# A nanobody on the methionine loop of a bacterial EIIA protein

The surface covered here is mostly greasy, with charge at its margins. A loop rich in methionine sits beside a short helix. On one side lies a shallow patch of small nonpolar residues on neighboring strands, and on the other an acidic and polar rim. The target is the EIIA component of a Bacillota PTS system, a family that relays phosphate during bacterial sugar uptake. The binder is a nanobody, and its residues are numbered sequentially along the chain shown, not by an antibody scheme.

Structures and binding changes alike are the output of a computational model; nobody has measured them.

Target sequence: MFGIKRKKVDVFEVVTPIEGICIPITAVMDEVFAKKMMGDGFAIRPSEDTNQVVAPISGKIVALPESKHAIGIMDETRGVSVLVHIGLDTVGLNGRGFTAHVKLNQEVKAGTLLVTLDRQTMATAGLDMTTIVVFTEGYTGEVPLGSKLHQQLAAGTPVLKQA

Starting nanobody: QVQLVESGGGLVQAGGSLRLSCAASGATFSLNAITWFRQAPGKEREFVAAVRLRSDIITYLPSVKGRFTISRDNAKNTVYLQMSSLKPEDTAVYYCGGLALGLRDPGLWSFYWGQGTQVTVSS

Predicted complex (target, then binder):
């Protein structure tokens, strides 16, 4: 049996982007997300002191605006694209309180640190920091959150695996 | 830059029908969804229906499901809202909205509004 190469099975994995309470996308306080105009997905109401946003899928960074309030990631092999939208109306911070750890066109793995947040800046602005993962292309249907729904989860917690 | 123009509003008796049109022009390749909203006098703007343009998935406000139907004419870049079994409670200005995604947008997405078309349902 020495020297026999095992077949590798590619697994599509989606993880939570931030520590907090997992909620259905329909509970987001913004109709663009809640009515699934952008796509299916899920969201996290982050814990007050958590400040790390991680990649929900492996892929290439295809969008990273100067405001850093949202990040686009594409799995080019599967044709799946996600947008990680950090908080509601956070584009108005114009990049204040966001520190990016990735660059446009960078390859990342699920769980890679994307952005660090200054939670004091967000709290002072009174912003809803609900963080949304929306599938903008290549995946349709509800995310099978199951028993994770309404639970406190660590960042990088798996919510979807498919062979 | 996307422009949206609604048409087809008017006065109709209860139980009647109207078809609204939302014609899109400009950078329409960037559109991800077309949405209908309505606003009655003194009320907040209310979601009515949306279509996701790449998947053809449609979502309706529960109170209009079964009475309102979205359809599309892609050659004309137009989305229709067929309204039937109209009730006085459906009286409102109906707005077409468009969600666009693009890497060049400062917020990665933009939402465009039409100017609205009046629908009046008389008893």
């Amino acid at each position: 049996m020495f020297g026999i190469k095992r077949k590798k099975v590619d697994v599509f994995e989606v993880v939570t982007p931030i520590e907090g309470i997992c909620i259905p996308i329909t509970a987001v306080m913004d109709e663009v997300f809640a009515k699934k105009m952008m796509g299916d997905g899920f969201a996290i109401r982050p814990s007050e002191d958590t400040n790390q946003v991680v990649a929900p899928i492996s892929g290439k960074i295809v969008a990273l605006p100067e405001s850093k309030h949202a990040i686009g990631i594409m799995d080019e092999t599967r044709g799946v694209s996600v947008l990680v939208h950090i908080g509601l109306d956070t584009v108005g911070l114009n990049g204040r309180g966001f520190t990016a750890h990735v660059k446009l066109n960078q390859e990342v793995k699920a769980g890679t640190l994307l952005v660090t947040l200054d939670r004091q800046t967000m709290a002072t602005a009174g912003l809803d920091m609900t963080t949304i993962v929306v599938f903008t292309e290549g995946y349709t249907g509800e995310v099978p959150l199951g028993s994770k729904l309404h639970q406190q989860l660590a960042a990088g917690t798996p919510v979807l695996k498919q062979a | 830059q996307v422009q949206l123009v609604e048409s087809g509003g008017g006065l109709v008796q209860a139980g009647g029908s109207l078809r609204l049109s939302c014609a899109a022009s400009g950078a329409t390749f960037s559109l991800n969804a077309i949405t209908w909203f309505r606003q009655a006098p003194g009320k907040e703007r209310e979601f009515v229906a949306a279509v996701r343009l790449r998947s053809d998935i449609i979502t309706y406000l529960p109170s209009v499901k079964g009475r309102f139907t979205i359809s599309r004419d892609n050659a004309k870049n137009t989305v229709y809202l067929q309204m039937s079994s109209l009730k006085p409670e459906d009286t409102a200005v109906y707005y077409c909205g468009g969600l666009a995604l693009g890497l060049r947008d400062p917020g990665l997405w933009s939402f465009y509004w039409g100017q609205g078309t009046q629908v009046t349902v008389s008893s």

In the starting model, A33, T35, F37 and F47 of the binder meet target M37. From CDR2, R52 pairs with target D40 and R54 with E137, while I57 touches T140. From CDR3, L99 and W109 cover V32 and M38, L101 lies on M38 and T136, and L103 and L108 reach the strand patch around A63. Each trial is compared with the working design, and a substitution is carried forward only if it is predicted to improve on it.

## The acidic rim and the helix face

Trial 1 combines R52K in CDR2 with L101F in CDR3, and the pair is computed to be strongly unfavorable. In the working design, R52 lies against target M37 and G39 and forms a salt bridge with D40, while L101 covers M38 and T136. The model finds no reliable placement for either new side chain, so there are no new contacts to interpret. Lysine keeps arginine's positive charge, so loss of charge cannot be the explanation, and the pair does not show which change matters more.

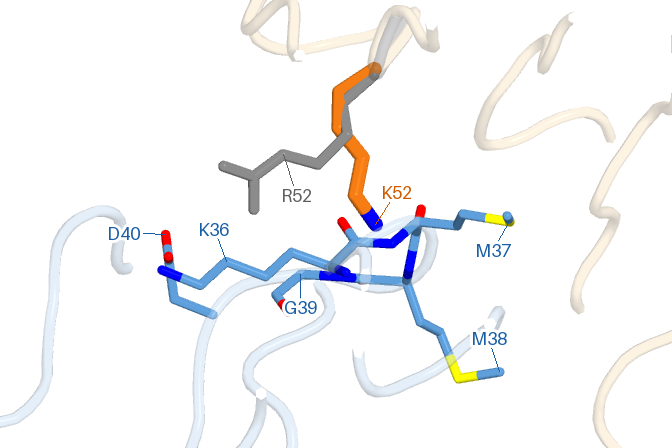
Close-up of R52K, laid onto the earlier design's pose, with the old side chain gray, the new one orange and target residues K36, M37, M38, G39 and D40 blue. Dashes in these pictures mark polar contacts in a single prediction; the text counts only contacts that most of the models share.

Trial 2 makes a single CDR3 substitution, W109F, and the modelled interaction gets much weaker. W109 spans target V32, F33 and M38; F109 keeps V32 and M38 but loses F33. Elsewhere, L108 gains L83, while framework residues F37 and F47 both lose M37. The likely reason is size: phenylalanine is aromatic too, but it offers less nonpolar surface than tryptophan.

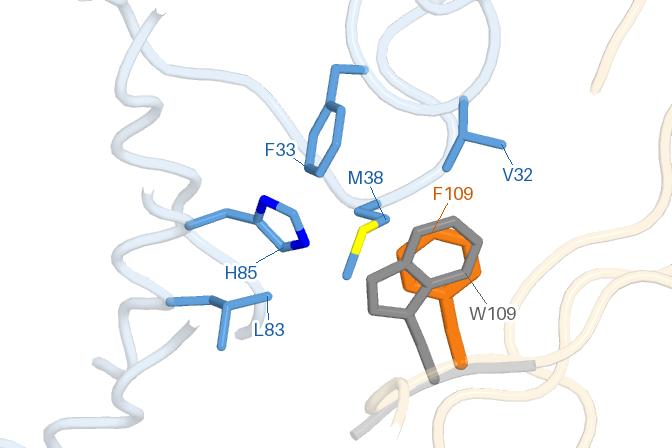
Close-up of W109F with target residues V32, F33, M38, L83 and H85.

Trial 3 pairs N32L in CDR1 with R54Y in CDR2, and the result is a large predicted loss. N32 has only a slight contact with target T136, whereas R54 forms a salt bridge with E137. Neither replacement is placed reliably. Tyrosine carries no positive charge to pair with E137, which may account for part of the loss, but leucine arrives in the same trial and its share is unknown.

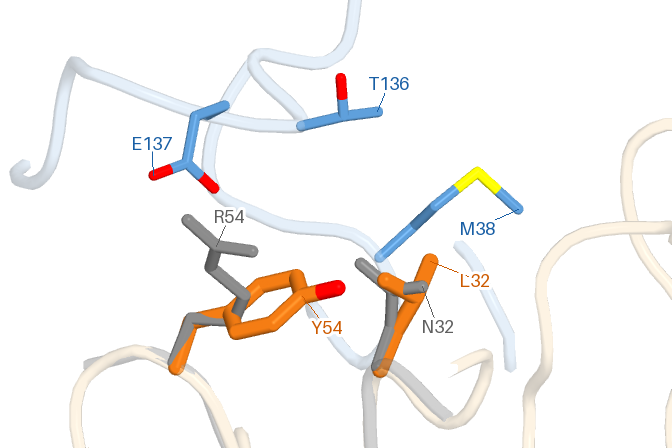
Close-up of R54Y and N32L, laid onto the earlier design's pose, with target residues M38, T136 and E137.

## Position 101 over M38

Trial 4 tests L101F alone, and it is predicted to bind more weakly. L101 touches target M38 and T136; F101 stays on M38 but exchanges T136 for L83, and F47 loses its contact with M37. The nonpolar character is preserved, so greasiness by itself does not seem to be what this position lacks.

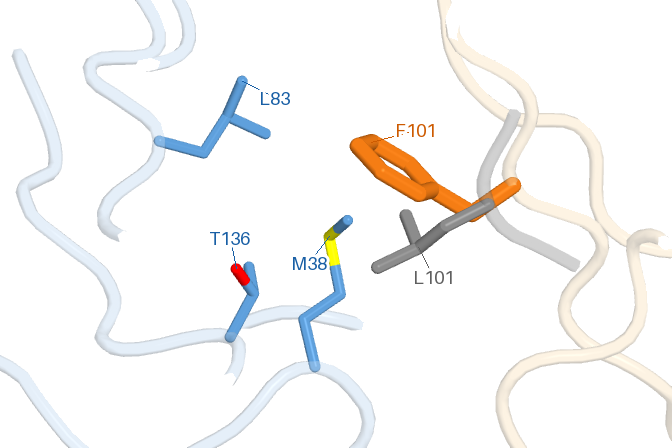
Close-up of L101F with target residues M38, L83 and T136.

Trial 5 joins R52S in CDR2 to P106V in CDR3, and the model expects essentially no change in binding. R52 gives up its contacts with target M37 and G39 and its salt bridge to D40; the S52 side chain hydrogen-bonds to the backbone of M37 instead. P106 starts with light contacts to P65, S67, H69 and V91, and V106 moves onto A63 and L83. The binder also shifts, so that T59 gains a hydrogen bond to the K35 backbone and contact with K35, and I57 reaches K36. In exchange, L101 loses T136, L103 loses A63 and L108 loses P65. Gains and losses may cancel, but the pair cannot show which substitution contributes what. Neither is carried forward.

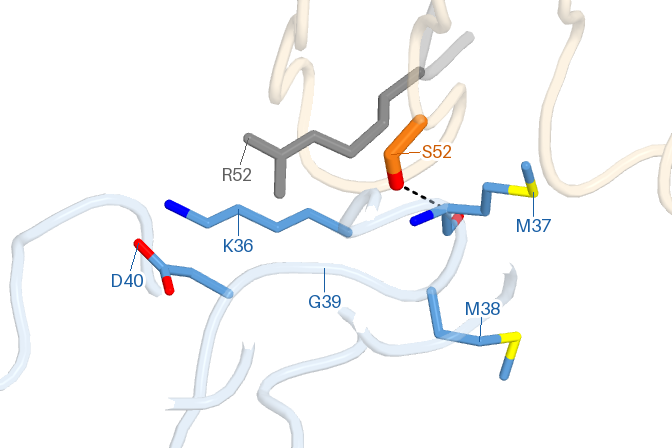
Close-up of R52S with target residues K36, M37, M38, G39 and D40.

Trial 6 places a different ring at the same CDR3 position, L101Y, and this is computed to be favorable. Y101 keeps target M38 but no longer touches T136. The pose shifts: F37 gains E31, and the R52 side chain now hydrogen-bonds to the backbones of M38 and T136, giving up its salt bridge with D40. A33 also loses M37, and L103 loses A63. Since phenylalanine was unfavorable here, tyrosine's hydroxyl is the plausible difference, although the listed contacts do not show what it does. Y101 enters the working design.

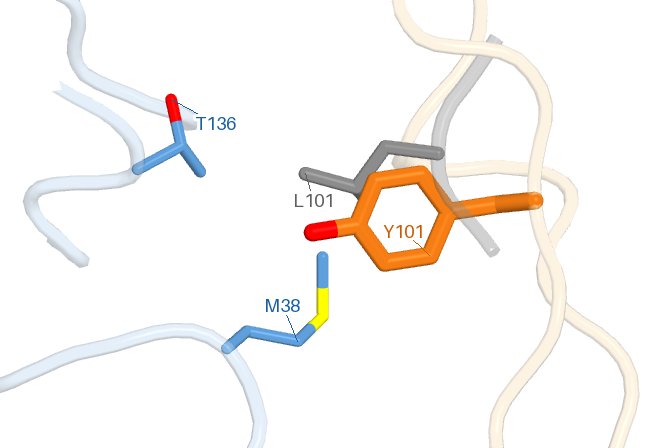
Close-up of L101Y with target residues M38 and T136.

## The CDR3 tip near H69

Trial 7 changes two CDR3 residues, G107L and W109Y, and together they are expected to hurt binding badly. The backbone of G107 hydrogen-bonds to target H69; L107 loses that bond and keeps only a slight contact there. W109, now resting on D30, V32 and M38, gives way to Y109 on V32, F33 and M38. The R52 hydrogen bonds to the M38 and T136 backbones also disappear. Tyrosine is smaller than tryptophan, as phenylalanine was, but the change at 107 means the loss cannot be assigned to position 109 alone.

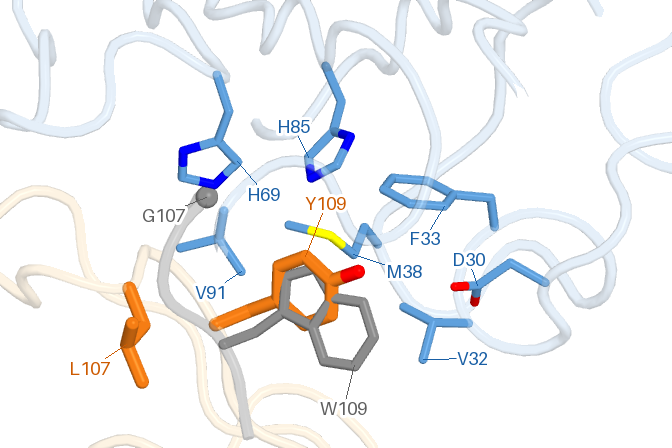
Close-up of W109Y and G107L with target residues D30, V32, F33, M38, H69, H85 and V91.

Trial 8 combines Y101F with G107N, and a loss is predicted. F101 touches more of the target than Y101 does, adding L83 and T136 to M38. N107, however, loses the backbone hydrogen bond to H69 and only grazes H69 and V91. L103 regains A63 and L108 regains A70, while R52 loses both of its backbone-directed hydrogen bonds and P106 loses L83. Removing the tyrosine hydroxyl again coincides with weaker predicted binding, though G107N may share the blame.

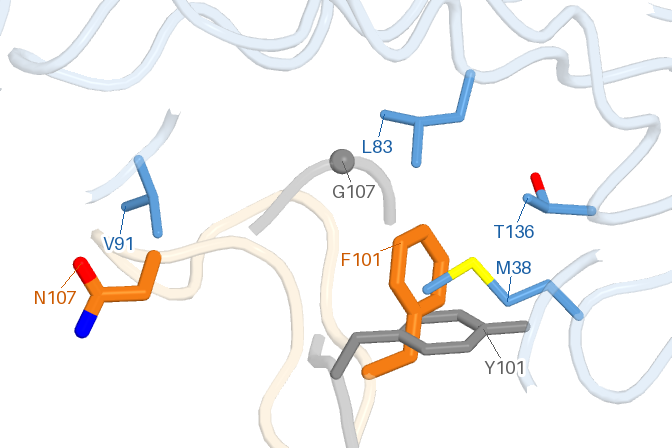
Close-up of G107N and Y101F, with the old binder laid onto the new pose, and target residues M38, L83, V91 and T136.

## The T140 edge and the V32 contact

Trial 9 brings together I57E in CDR2 and F111M in CDR3, and the pair is predicted to bind more tightly. I57 has only a marginal contact with target T140, which E57 makes firmer. F111 sits on M37, while M111 moves to V32. A33 regains M37, and R52 adds contact with M38. Methionine is nonpolar and flexible, which may suit V32, but this trial does not separate the two substitutions. Both E57 and M111 are carried forward.

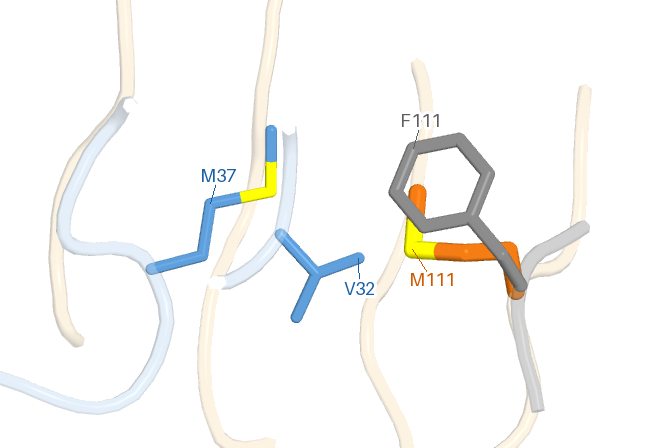
Close-up of F111M with target residues V32 and M37.

Trial 10 reverses one of them, E57I, and the predicted binding stays about level. Both side chains rest on target T140. The R52 side chain loses its hydrogen bonds to the M38 and T136 backbones and its contact with M38, yet the overall prediction hardly moves. Charge at position 57 therefore appears to matter little, which suggests that F111M supplied most of the preceding gain. The working design keeps E57.

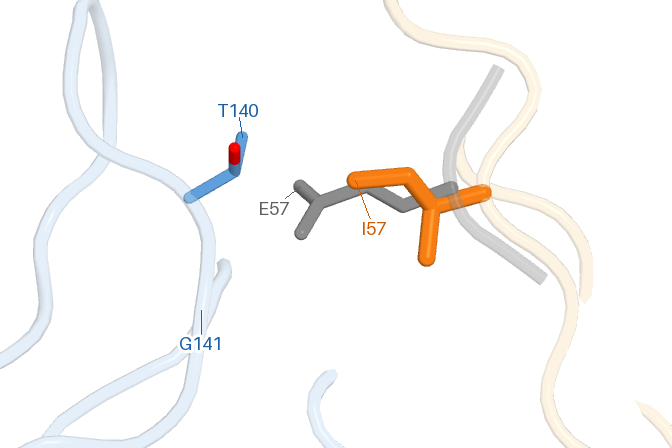
Close-up of E57I with target residues T140 and G141.

## The strand patch and the CDR1 margin

Trial 11 cuts a CDR3 side chain back with L108G, and the modelled interaction gets far weaker. L108 lies on target P65; G108 has only a faint contact with H69. The pose shifts and L103 moves onto P65, but A33 loses M37, F37 loses E31 and P106 loses L83. Glycine has no side chain with which to cover a nonpolar surface, the simplest explanation for the loss.

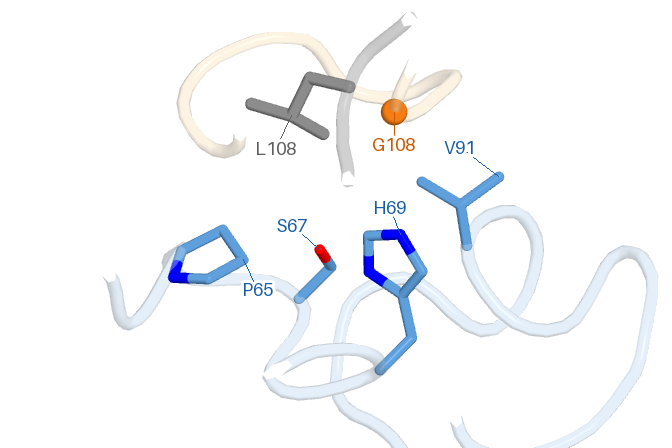
Close-up of L108G with target residues P65, S67, H69 and V91.

Trial 12 alters CDR1 and CDR2 together, with N32V and S55D, and a gain is predicted. Neither original residue has a lasting target contact. V32 lightly touches M37 and M38, and D55 settles against T140. As the pose shifts, A50 meets M37, and R52 regains its salt bridge with D40 and hydrogen-bonds to the K36 backbone, while losing M37 and its contacts with M38. A nonpolar valine near methionines and a polar aspartate near threonine are both chemically reasonable, but the pair does not divide the credit. V32 and D55 join the working design.

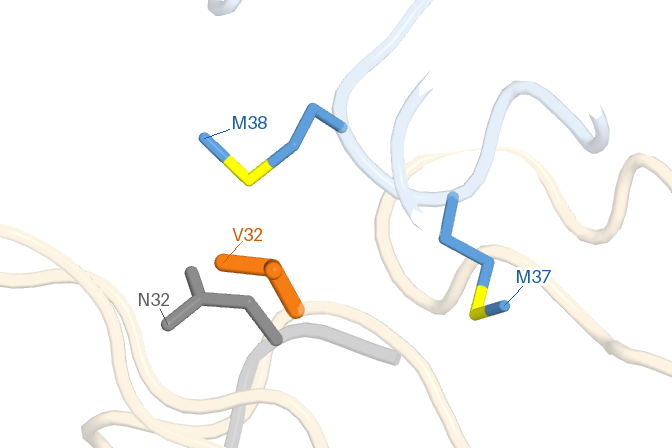
Close-up of N32V with target residues M37 and M38.

Trial 13 returns to CDR3 with L103Q and G107P, and the combination is computed to be unfavorable. L103 covers target V62 and A63, whereas Q103 makes no lasting contact. P107 does better than G107 on paper, with a backbone hydrogen bond to H69 and contact with V91. W109 gains M38 and M111 loses V32. A polar glutamine is a poor match for V62 and A63, which may explain the loss, though G107P is not cleared.

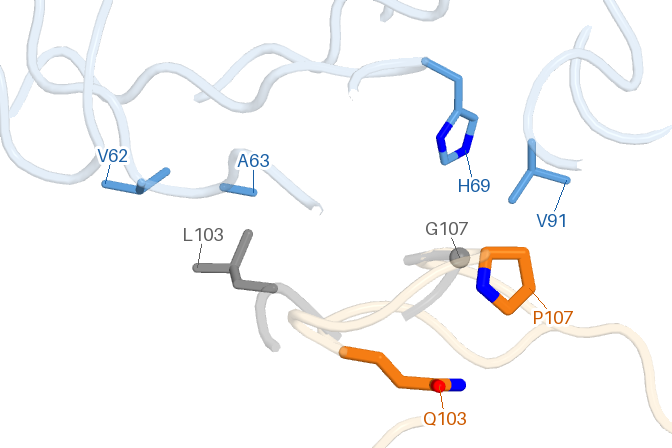
Close-up of G107P and L103Q with target residues V62, A63, H69 and V91.

## Position 99 in the methionine groove

Trial 14 replaces a central CDR3 leucine, L99S, and a large loss is predicted. L99 touches target V32, M37 and M38 together. The model cannot place S99 with confidence, so its new surroundings are unknown. Serine is smaller and more polar, a likely mismatch for three nonpolar neighbors.

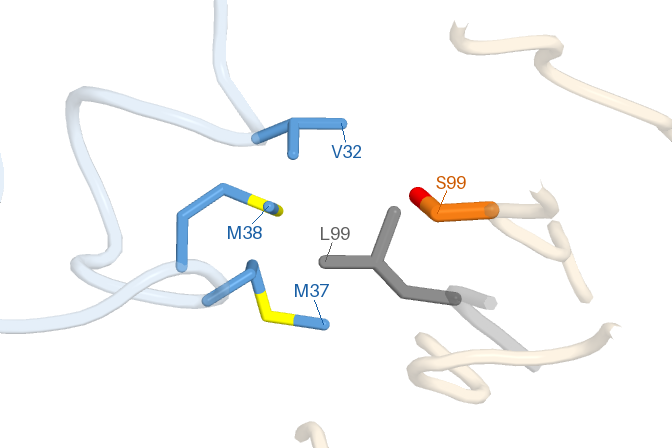
Close-up of L99S with target residues V32, M37 and M38.

Trial 15 goes the other way in size with L99W, and it too is expected to hurt severely. The same contacts with target V32, M37 and M38 are at stake, and again the new side chain has no dependable position. Tryptophan is nonpolar enough, so its bulk is the likelier problem.

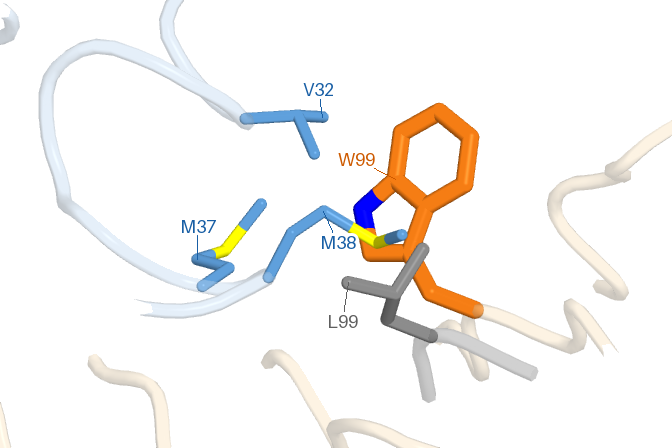
Close-up of L99W with target residues V32, M37 and M38.

## Neighbors on the strand patch

Trial 16 introduces P106F in CDR3, and it is predicted to bind much more weakly. P106 makes only light contacts with target P65, S67 and H69, while F106 lies on A63. L103 loses both V62 and A63, and M111 loses V32; W109 gains M38. The large ring probably crowds L103 off the patch.

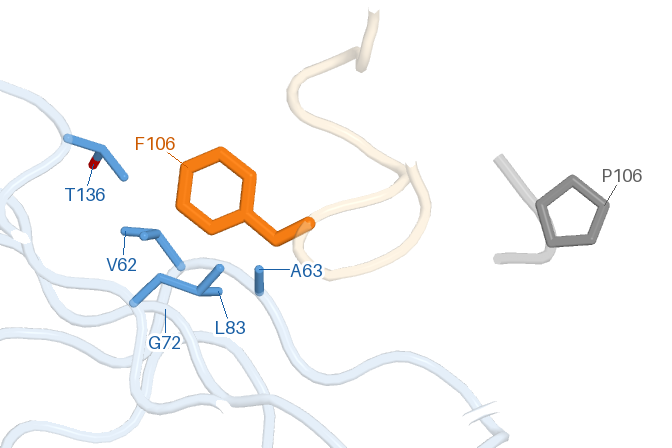
Close-up of P106F, with the old binder laid onto the new pose, and target residues V62, A63, G72, L83 and T136.

Trial 17 shortens two CDR3 side chains, Y101V and L103G, and the modelled interaction gets weaker. V101 holds on to target M38 but loses T136, and G103 loses V62 and A63 altogether. L108 also drops A63 and A70, and W109 drops F33. A new hydrogen bond from D55 to T140 and contact between P106 and L83 do not make up the difference. Less nonpolar coverage is a fair explanation, without saying which position costs more.

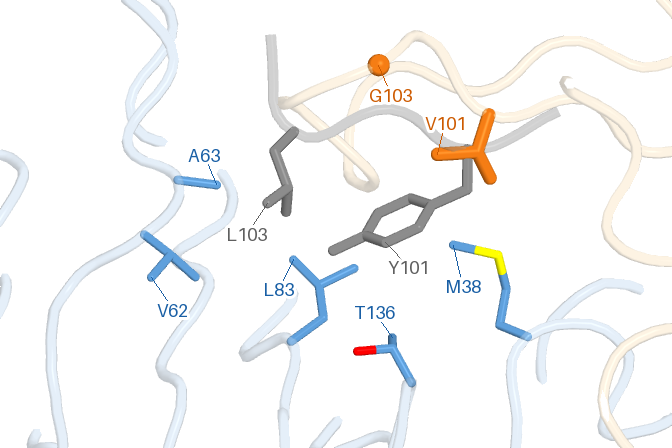
Close-up of Y101V and L103G with target residues M38, V62, A63, L83 and T136.

## The CDR2 strand beside K35

Trial 18 enlarges a CDR2 residue, T59W, and the change is computed to be highly unfavorable. The T59 side chain hydrogen-bonds to the backbone of target K35 and rests against that residue. W59 touches K35 and K36 but loses the hydrogen bond, and F47 and A50 both lose M37. Tryptophan's bulk probably disturbs the neighboring contacts.

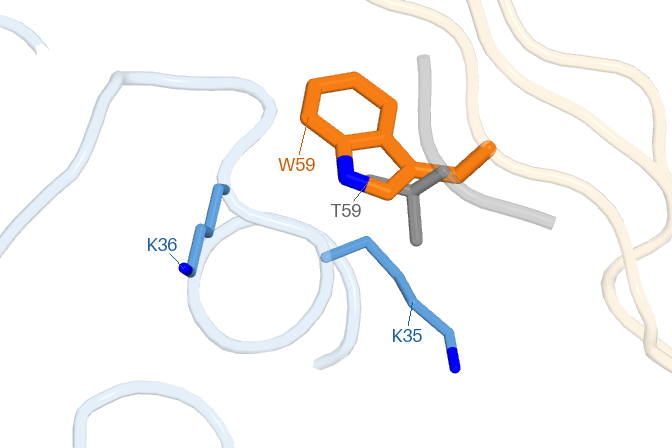
Close-up of T59W with target residues K35 and K36.

## What this target wants from a binder

The overall best design carries N32V, S55D, I57E, L101Y and F111M, and it is predicted to bind far more tightly than the starting nanobody.

Final nanobody: QVQLVESGGGLVQAGGSLRLSCAASGATFSLVAITWFRQAPGKEREFVAAVRLRDDEITYLPSVKGRFTISRDNAKNTVYLQMSSLKPEDTAVYYCGGLAYGLRDPGLWSMYWGQGTQVTVSS

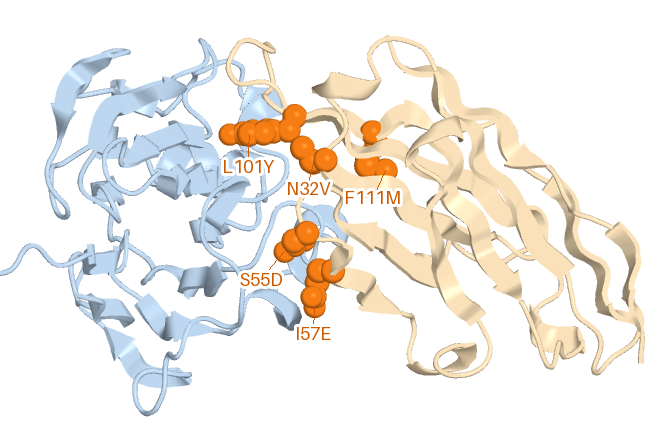
The whole final complex, with the target pale blue, the binder pale orange and the side chains that differ from the start shown as orange spheres.

The predictions favor a nonpolar CDR3 core fitted closely to the methionine loop and helix. Position 99 wants a leucine-sized nonpolar side chain against target V32, M37 and M38; both a small polar residue and a bulky aromatic are strongly disfavored. Position 109 favors tryptophan over V32 and F33. Phenylalanine is clearly worse there, and tyrosine fares badly in a pair.

Position 101, over M38 and T136, favors tyrosine. Leucine and phenylalanine are both weaker alternatives, so a polar group on the ring seems useful. Valine also appears in a losing pair.

On the strand patch, position 108 needs a real nonpolar side chain, and leucine serves well against A63, P65 and A70. Leucine at 103 suits V62 and A63; glutamine and glycine both accompany losses, but never alone. At 106, a large aromatic is best avoided. Glycine at 107 is the cautious choice, since every replacement there came in an unfavorable pair. Methionine at 111, against V32, is probably a real improvement over phenylalanine.

CDR2 works at the edges. Threonine at 59 should stay small and keep its hydrogen bond to the K35 backbone. Position 57 tolerates glutamate or isoleucine beside T140. Aspartate at 55 and valine at 32 are favored as a pair, with their separate shares unknown.

The arginines call for more caution. R54 is best kept, since its only replacement came in a badly losing pair. R52 pairs with D40 in the final model, but the level result with R52S and P106V means that this salt bridge cannot be called essential.